# Binding an exposed strand edge on an antibiotic biosynthesis monooxygenase

An exposed β-strand edge poses a mixed chemical problem. Its backbone needs hydrogen-bond partners in precise register, while the surrounding nonpolar and charged side chains must be covered without leaving a buried charge unpaired. The target, an antibiotic biosynthesis monooxygenase from Actinomycetota, presents such an edge beside a helical surface. All structures and binding outcomes described here are computed rather than measured.

Target sequence: MSEQGGPLFLVVTIKPRPDKRAEAEAQLQSMRRHTLEEPGCVFMHLVQPEDDPDNWVMLEMFRSRAAWNEHMRQPYNTEGNKILEDLLREPSDLRFLTEK

Starting minibinder, 94 residues: SSVDEFLEILKEAAEMLKEAQEKEEVTLTAYKEDDEAVVQVTAKGGGSMRMIYADIELDEEALEDIKSAINGLGGIEAYFDENNNLVIEPRRRR

Computed backbone of the complex, before any changes:
Amino acid sequence: MSEQGGPLFLVVTIKPRPDKRAEAEAQLQSMRRHTLEEPGCVFMHLVQPEDDPDNWVMLEMFRSRAAWNEHMRQPYNTEGNKILEDLLREPSDLRFLTEK
Amino acid sequence: SSVDEFLEILKEAAEMLKEAQEKEEVTLTAYKEDDEAVVQVTAKGGGSMRMIYADIELDEEALEDIKSAINGLGGIEAYFDENNNLVIEPRRRR
Repeated sequence: MSEQGGPLFLVVTIKPRPDKRAEAEAQLQSMRRHTLEEPGCVFMHLVQPEDDPDNWVMLEMFRSRAAWNEHMRQPYNTEGNKILEDLLREPSDLRFLTEK
Repeated sequence: SSVDEFLEILKEAAEMLKEAQEKEEVTLTAYKEDDEAVVQVTAKGGGSMRMIYADIELDEEALEDIKSAINGLGGIEAYFDENNNLVIEPRRRR
């Protein structure tokens, strides 16, 4: 796992409650819009896996791990995660990836 | 892998816990699930997420070594809960 200067990629699995999908999507898109304003965020895409009807994926790239750490401290992220708790079936799974 | 790499991840997370304590109480819980190492982050006011690390083999000995190393950092305590998950959180202040 890279902690130095290089870019940090994430694959985040998001598990919306069936009856809260619209609310979860709206909350995630709000958090995404704020995150895209961060100098350290390169991209975020909320996508639906074609072979998984129950879950979503957020594809993310930050310029560095330090940039991601700063993102995690932002109020819209911390407060957004509290709101998401009632909208998701379970906590999101975050997998960190480094570029080959 | 290894347990050493995971320990460094947990040390960095523990340092972030000390910073966050003044704004919000956060607890880390580390455990093995399906041959993967998991760090669950839980905030007192709600909200949690799981960080998944695939190539780290955690056994009971490794978790004991991690607990001891974290307890040596100061300001942070580590202990096993009733389910034998390793809990890491800031020490109380007086």

Each mutant is compared with the template, the best design so far, which is initially the starting minibinder. Mutated positions always belong to the binder. Because mutations arrive in groups, explanations involving any one of them are inferences.

## E36→P/G45→A/M51→S

E36→P/G45→A/M51→S yields a binder predicted to grip the target far less firmly than the template does. In the template, E36 forms a salt bridge with target R95, G45 grazes target K82, and M51 rests against target F96. The mutant has no reliable bound structure, plausibly because serine covers little of an aromatic ring and proline both removes a charge and strains a strand.

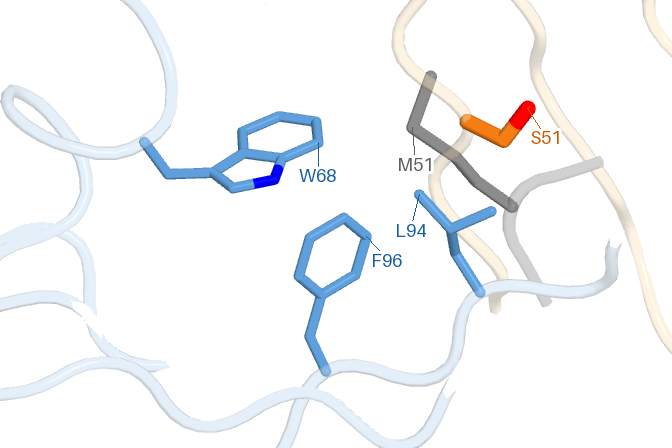
M51→S overlaid on the template's pose near target W68, L94 and F96, with the old side chain gray, the new one orange and target residues blue. The close-ups each come from a single predicted structure, whose polar contacts are dashed; the text counts only contacts that most of the models share.

## E12→K/E36→S/S48→R

Bearing E12→K/E36→S/S48→R, the binder is predicted to bind much less strongly. E12 originally hydrogen-bonds to target N69 near the like charge of target E3, while S48 lies against target P91. Lysine might relieve that repulsion, but losing the E36 bridge to target R95 or crowding the loop with arginine may outweigh any benefit. The mutant's placement is uncertain.

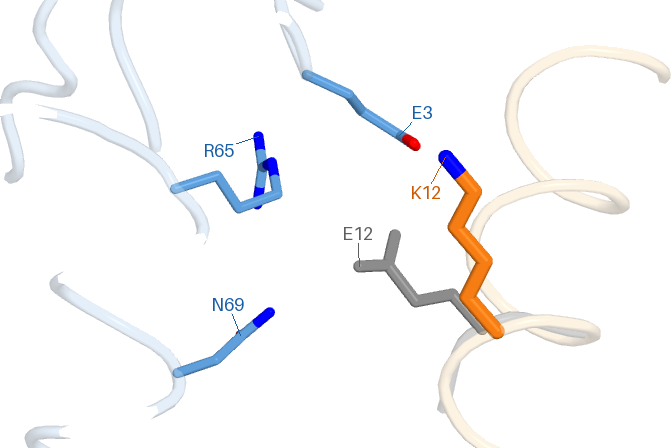
E12→K on the template's pose, with target E3, R65 and N69.

## E19→Y/E36→P/S48→D

Modelled binding after E19→Y/E36→P/S48→D moves sharply downward relative to the template. E19 only brushes target R73, whereas replacing E36 again removes a partner for target R95. Aspartate at 48 would also bring a strongly hydrated charge beside the nonpolar ring of target P91, although no dependable complex emerges to confirm this.

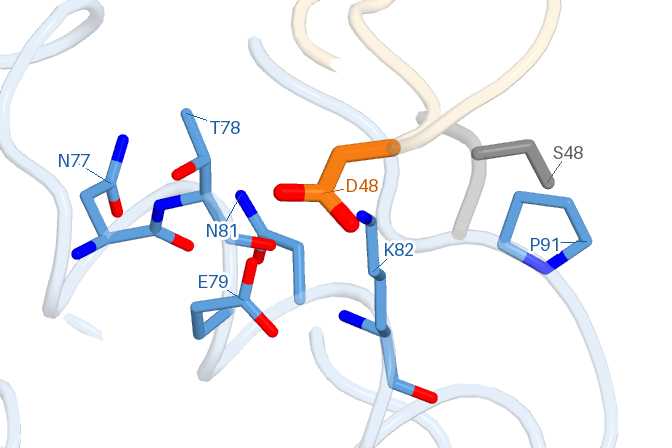
S48→D on the template's pose, with target residues including N81, K82 and P91.

## M16→K/G45→E/D59→P

M16→K/G45→E/D59→P gives a binder expected to hold the target far less firmly. Helical M16 leans on target N69, G45 skims target K82, and D59 has no lasting target contact. The new contacts are unresolved, but lysine at 16 could replace neutral packing with repulsion from nearby target R73.

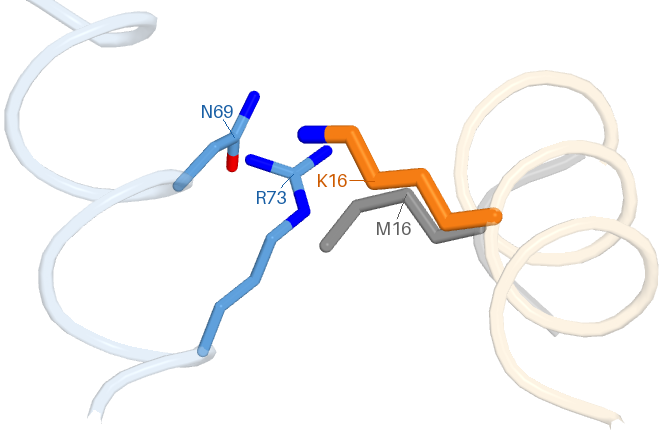
M16→K on the template's pose, beside target N69 and R73.

## E12→K/M49→W/M51→R

With E12→K/M49→W/M51→R, the binder is predicted to bind much less strongly. In the template, M49 nestles against target M72 and L94, M51 meets target F96, and E12 hydrogen-bonds to target N69. The mutant finds no convincing position. Rigid tryptophan may overfill space suited to flexible methionine, while arginine would introduce charge into a hydrophobic patch.

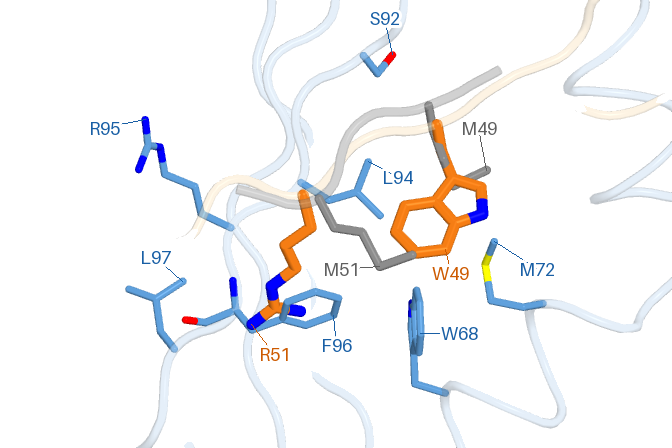
M49→W/M51→R on the template's pose, near target W68, M72, L94 and F96.

## E19→Q/E24→Q/Y53→I

After E19→Q/E24→Q/Y53→I, computed binding falls far below that of the template. The glutamines neutralize E19, at the margin of target R73, and E24, which pairs with target K82. Isoleucine replaces a ring that lies against target F96. Reduced electrostatic attraction and lost aromatic packing may both explain why no clear binding mode appears.

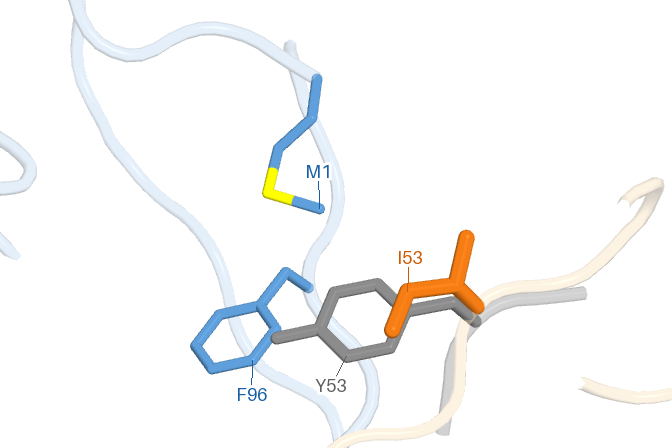
Y53→I on the template's pose, with target M1 and F96.

## R50→K/Y53→F/N85→E

R50→K/Y53→F/N85→E yields a far weaker predicted grip. R50 contacts target P91, bridges to target D93, and pairs its backbone with target S92 and L94. Y53 meets target F96, while N85 has no steady partner on the target. Lysine retains the charge and phenylalanine the ring, so these contacts do not readily explain the loss, and the mutant's own are uncertain.

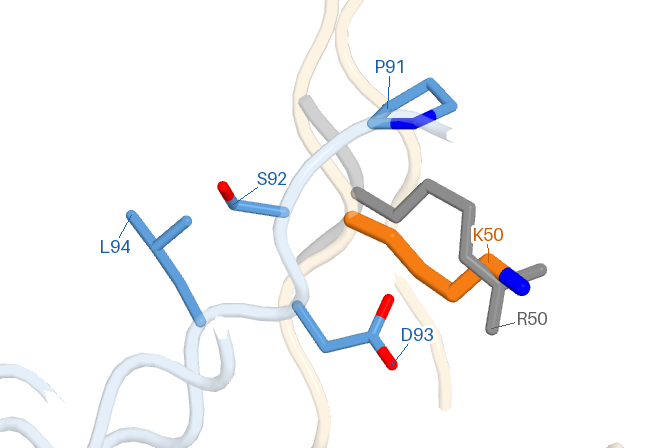
R50→K with target P91, S92, D93 and L94.

## R50→M/I52→Y/A54→Y

Carrying R50→M/I52→Y/A54→Y, the binder is expected to bind much less strongly. Methionine cannot reproduce the R50 salt bridge to target D93. I52 sits against target D93 and R95, its backbone bonded to target L94, and A54 just reaches target R95. Bulky tyrosines might disturb this strand pairing, though the mutant cannot be placed reliably.

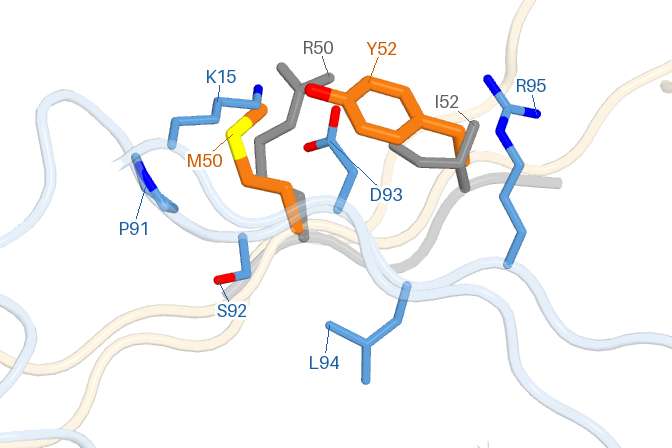
R50→M/I52→Y on the template's pose, with target K15 and P91 through R95.

## G45→E/S48→R/M49→A

Predicted binding after G45→E/S48→R/M49→A moves steeply downward. Alanine is probably too short to reach target M72 and L94 as M49 does. The other mutations put large, charged residues into the loop beside target K82 and P91, which may also contribute to the absence of a well-defined complex.

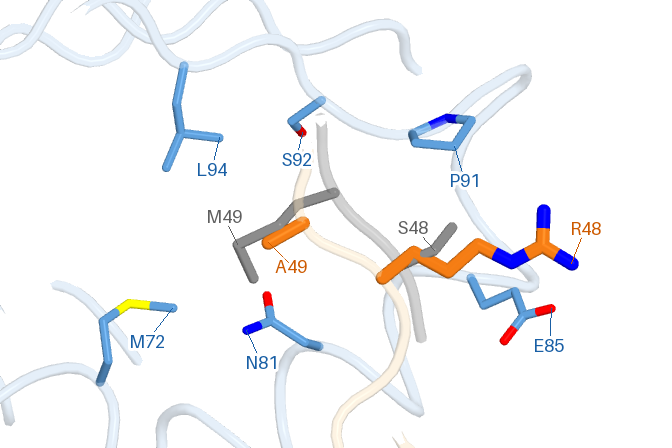
M49→A/S48→R on the template's pose, near target M72, E85, P91 and L94.

## I9→V/G46→K/R50→E

I9→V/G46→K/R50→E produces a binder modelled to grip far less firmly. In the template, I9 touches target M1, and G46 lightly contacts target K82 and E85. The mutant's geometry is unsettled, but charge reversal at 50 is a likely liability, since it would turn attraction to target D93 into repulsion.

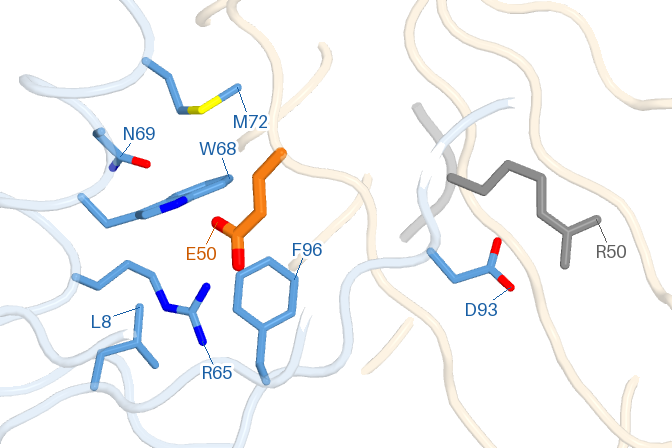
R50→E on the template's pose, with target residues including M72, D93 and F96.

## T42→E/S48→A/A54→P

Bearing T42→E/S48→A/A54→P, the binder is predicted to bind more strongly, and this mutant becomes the template. A48 preserves the contact with target P91, and P54 packs against target R95, which alanine scarcely reached. Neither residue at 42 engages the target steadily. Elsewhere, binder I9, M16 and M51 gain packing against target R65, R73 and W68, respectively.

Small, nonpolar alanine may suit the target's proline ring better than serine, or the arginine and aspartate tried earlier. Proline at 54 may add surface while stiffening the exit from the strand. The individual contributions cannot be separated.

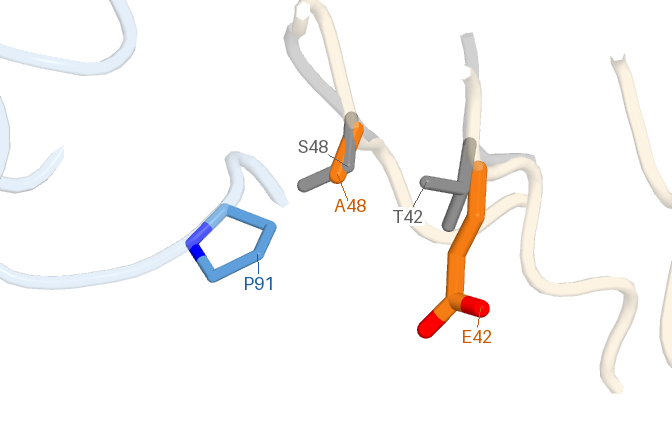
S48→A/T42→E with target P91.

## E12→T/G47→Q/Y53→M

Relative to the new template, modelled binding after E12→T/G47→Q/Y53→M drops sharply. E12 now only grazes target N69, but the G47 backbone hydrogen-bonds to target E85 and Y53 adjoins target F96. No trustworthy arrangement results. Glutamine may disfavor a turn accessible to glycine, and methionine lacks tyrosine's flat packing face.

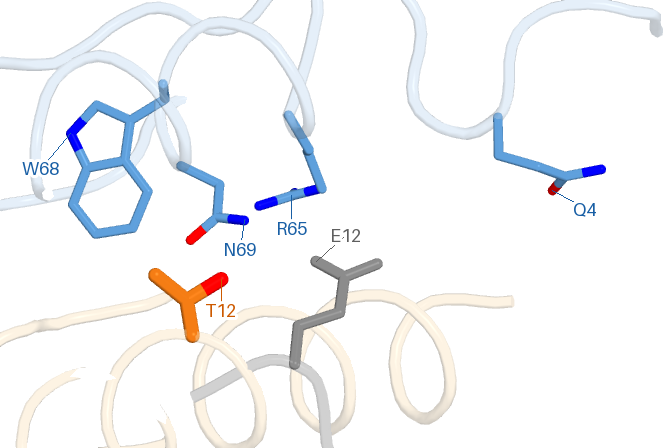
E12→T with target Q4, R65, W68 and N69.

## I9→T/E24→R/E36→N

I9→T/E24→R/E36→N yields a binder predicted to hold the target much less firmly. Threonine offers less nonpolar surface where I9 meets target R65. E24 and E36 form salt bridges to target K82 and R95, respectively, and the mutations reverse the first charge and erase the second. Lost charge complementarity could explain the mutant's ill-defined placement.

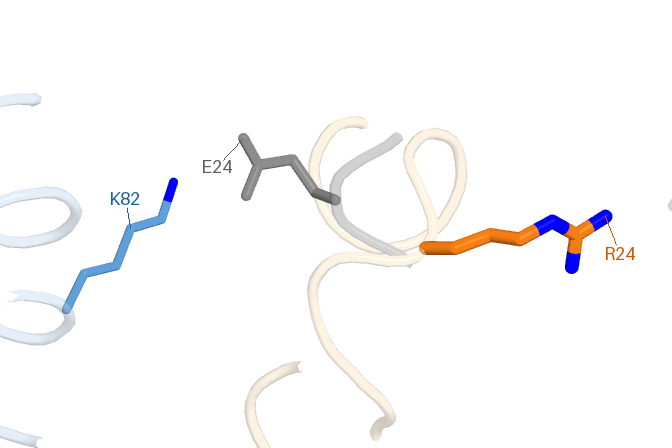
E24→R on the template's pose, beside target K82.

## M16→L/R50→S/I52→Q

With M16→L/R50→S/I52→Q, the binder is expected to bind far less strongly. Template M16 lies across target N69 and R73, R50 pairs with target D93, and the I52 backbone now bonds to target L94 and F96. Although new contacts cannot be assigned, serine forfeits the salt bridge, and glutamine may support the strand less well than β-branched isoleucine.

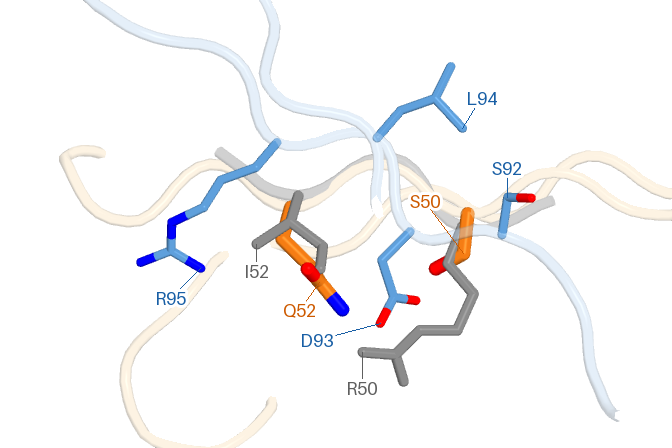
I52→Q/R50→S on the template's pose, along target S92, D93, L94 and R95.

## Q40→Y/D59→P/R92→K

Computed binding after Q40→Y/D59→P/R92→K moves upward, making this mutant the template. Whereas Q40 has no persistent target contact, Y40 rests against target P91. Positions 59 and 92 lack steady target contacts both before and after.

Aromatic faces often pack favorably with proline, so tyrosine is a plausible source of the gain, although no mutant isolates it. D59→P also occurs in the unfavorable M16→K/G45→E/D59→P mutant, and its tolerance here suggests that the accompanying mutations account for that loss.

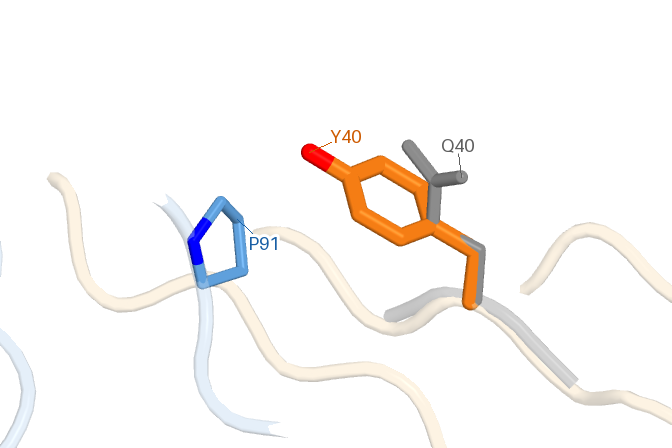
Q40→Y with target P91.

## E5→D/E36→Q/G46→V

E5→D/E36→Q/G46→V gives a binder predicted to grip far less firmly than the updated template. D5 loses the faint contact of E5 with target R65, and Q36 merely brushes target R95 where glutamate formed a salt bridge. V46 packs against target K82, which glycine only skimmed. That added packing apparently cannot offset the lost ion pair or possible strain in the loop.

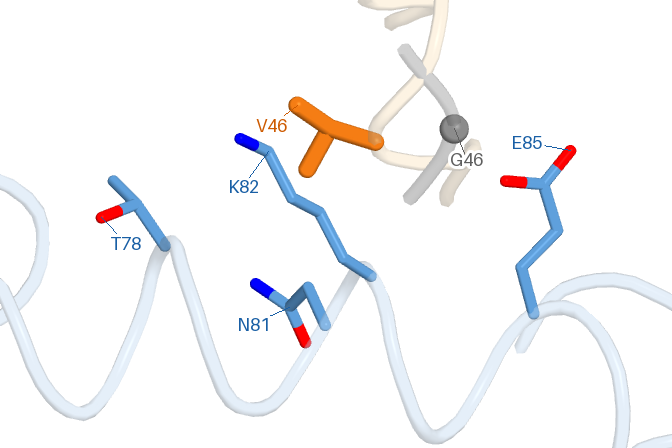
G46→V with target T78, N81, K82 and E85.

## E24→Q/R50→F/I52→Q

Bearing E24→Q/R50→F/I52→Q, the binder is modelled to bind much less strongly. E24 and R50 supply the countercharges for target K82 and D93, and neither replacement can do so. Glutamine also makes position 52 polar where isoleucine lies along target D93 and R95. Together these changes may explain why no credible bound arrangement forms.

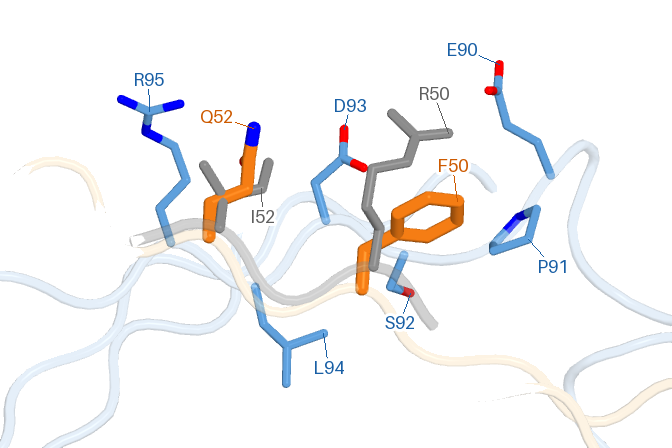
R50→F/I52→Q on the template's pose, along target E90 through R95.

## G46→Y/G47→S/Y53→V

After G46→Y/G47→S/Y53→V, predicted binding moves far downward. The template's glycines run past target K82 and E85, with the G47 backbone bonded to the latter, and Y53 contacts target F96. The mutant's orientation is uncertain, but added side chains may distort the loop, and valine may be too short to replace the tyrosine ring.

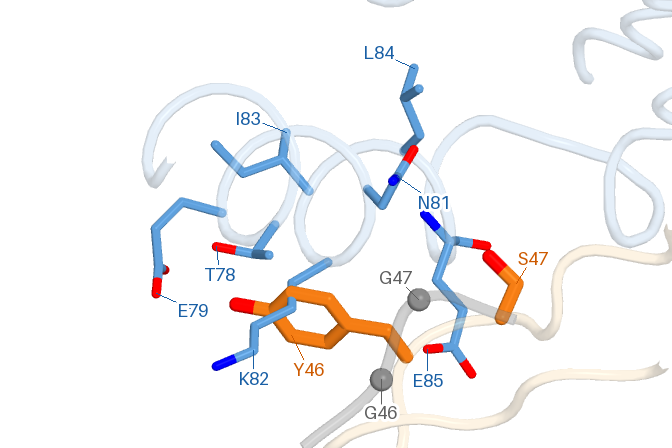
G46→Y/G47→S on the template's pose, near target N81, K82 and E85.

## The resulting design: Q40→Y/T42→E/S48→A/A54→P/D59→P/R92→K

The best design combines T42→E/S48→A/A54→P with Q40→Y/D59→P/R92→K. It is predicted to bind far more strongly than the starting minibinder, and its interface is modelled with confidence.

Final sequence: SSVDEFLEILKEAAEMLKEAQEKEEVTLTAYKEDDEAVVYVEAKGGGAMRMIYPDIELPEEALEDIKSAINGLGGIEAYFDENNNLVIEPRKRR

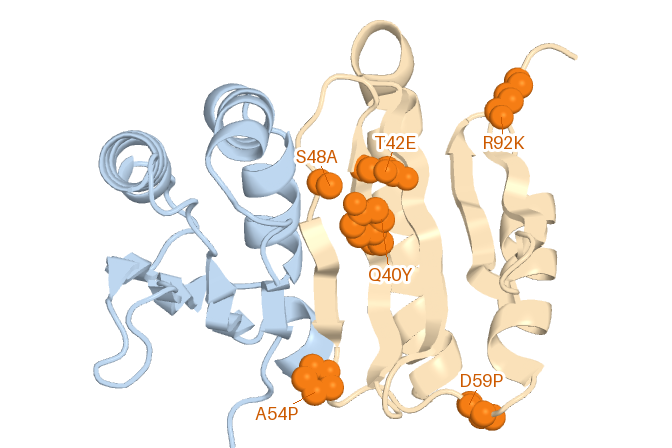
The final complex, with the target pale blue, the binder pale orange and side chains that differ from the start as orange spheres.

## What the target favors in a binder

The predictions favor a binder strand that pairs through the backbones of R50 and I52 with target S92, L94 and F96. Its side chains supply the packing: flexible, nonpolar M49 against target M72 and L94, M51 against target W68 and F96, β-branched I52 along target D93 and R95, and aromatic Y53 against target F96. Around this core, the favored design covers target P91 with aromatic Y40 and small A48, and places rigid P54 against target R95.

Complementary charges surround the strand. Binder E19, E24 and E36 pair with target R73, K82 and R95, respectively, and binder R50 pairs with target D93. Binder G47 and D55 hydrogen-bond to target E85 and T98, while nonpolar I9 and M16 in the binder's helix lie against target R65 and R73.

The predictions disfavor mutants that remove the charges at binder positions 24, 36 or 50, replace the strand's methionines, isoleucine or tyrosine, put charge at 48, or add side chains to glycines 45–47. These cautions all derive from grouped mutations. Within that limit, the favored approach is to preserve the paired strand and its salt bridges while adding nonpolar packing at its ends.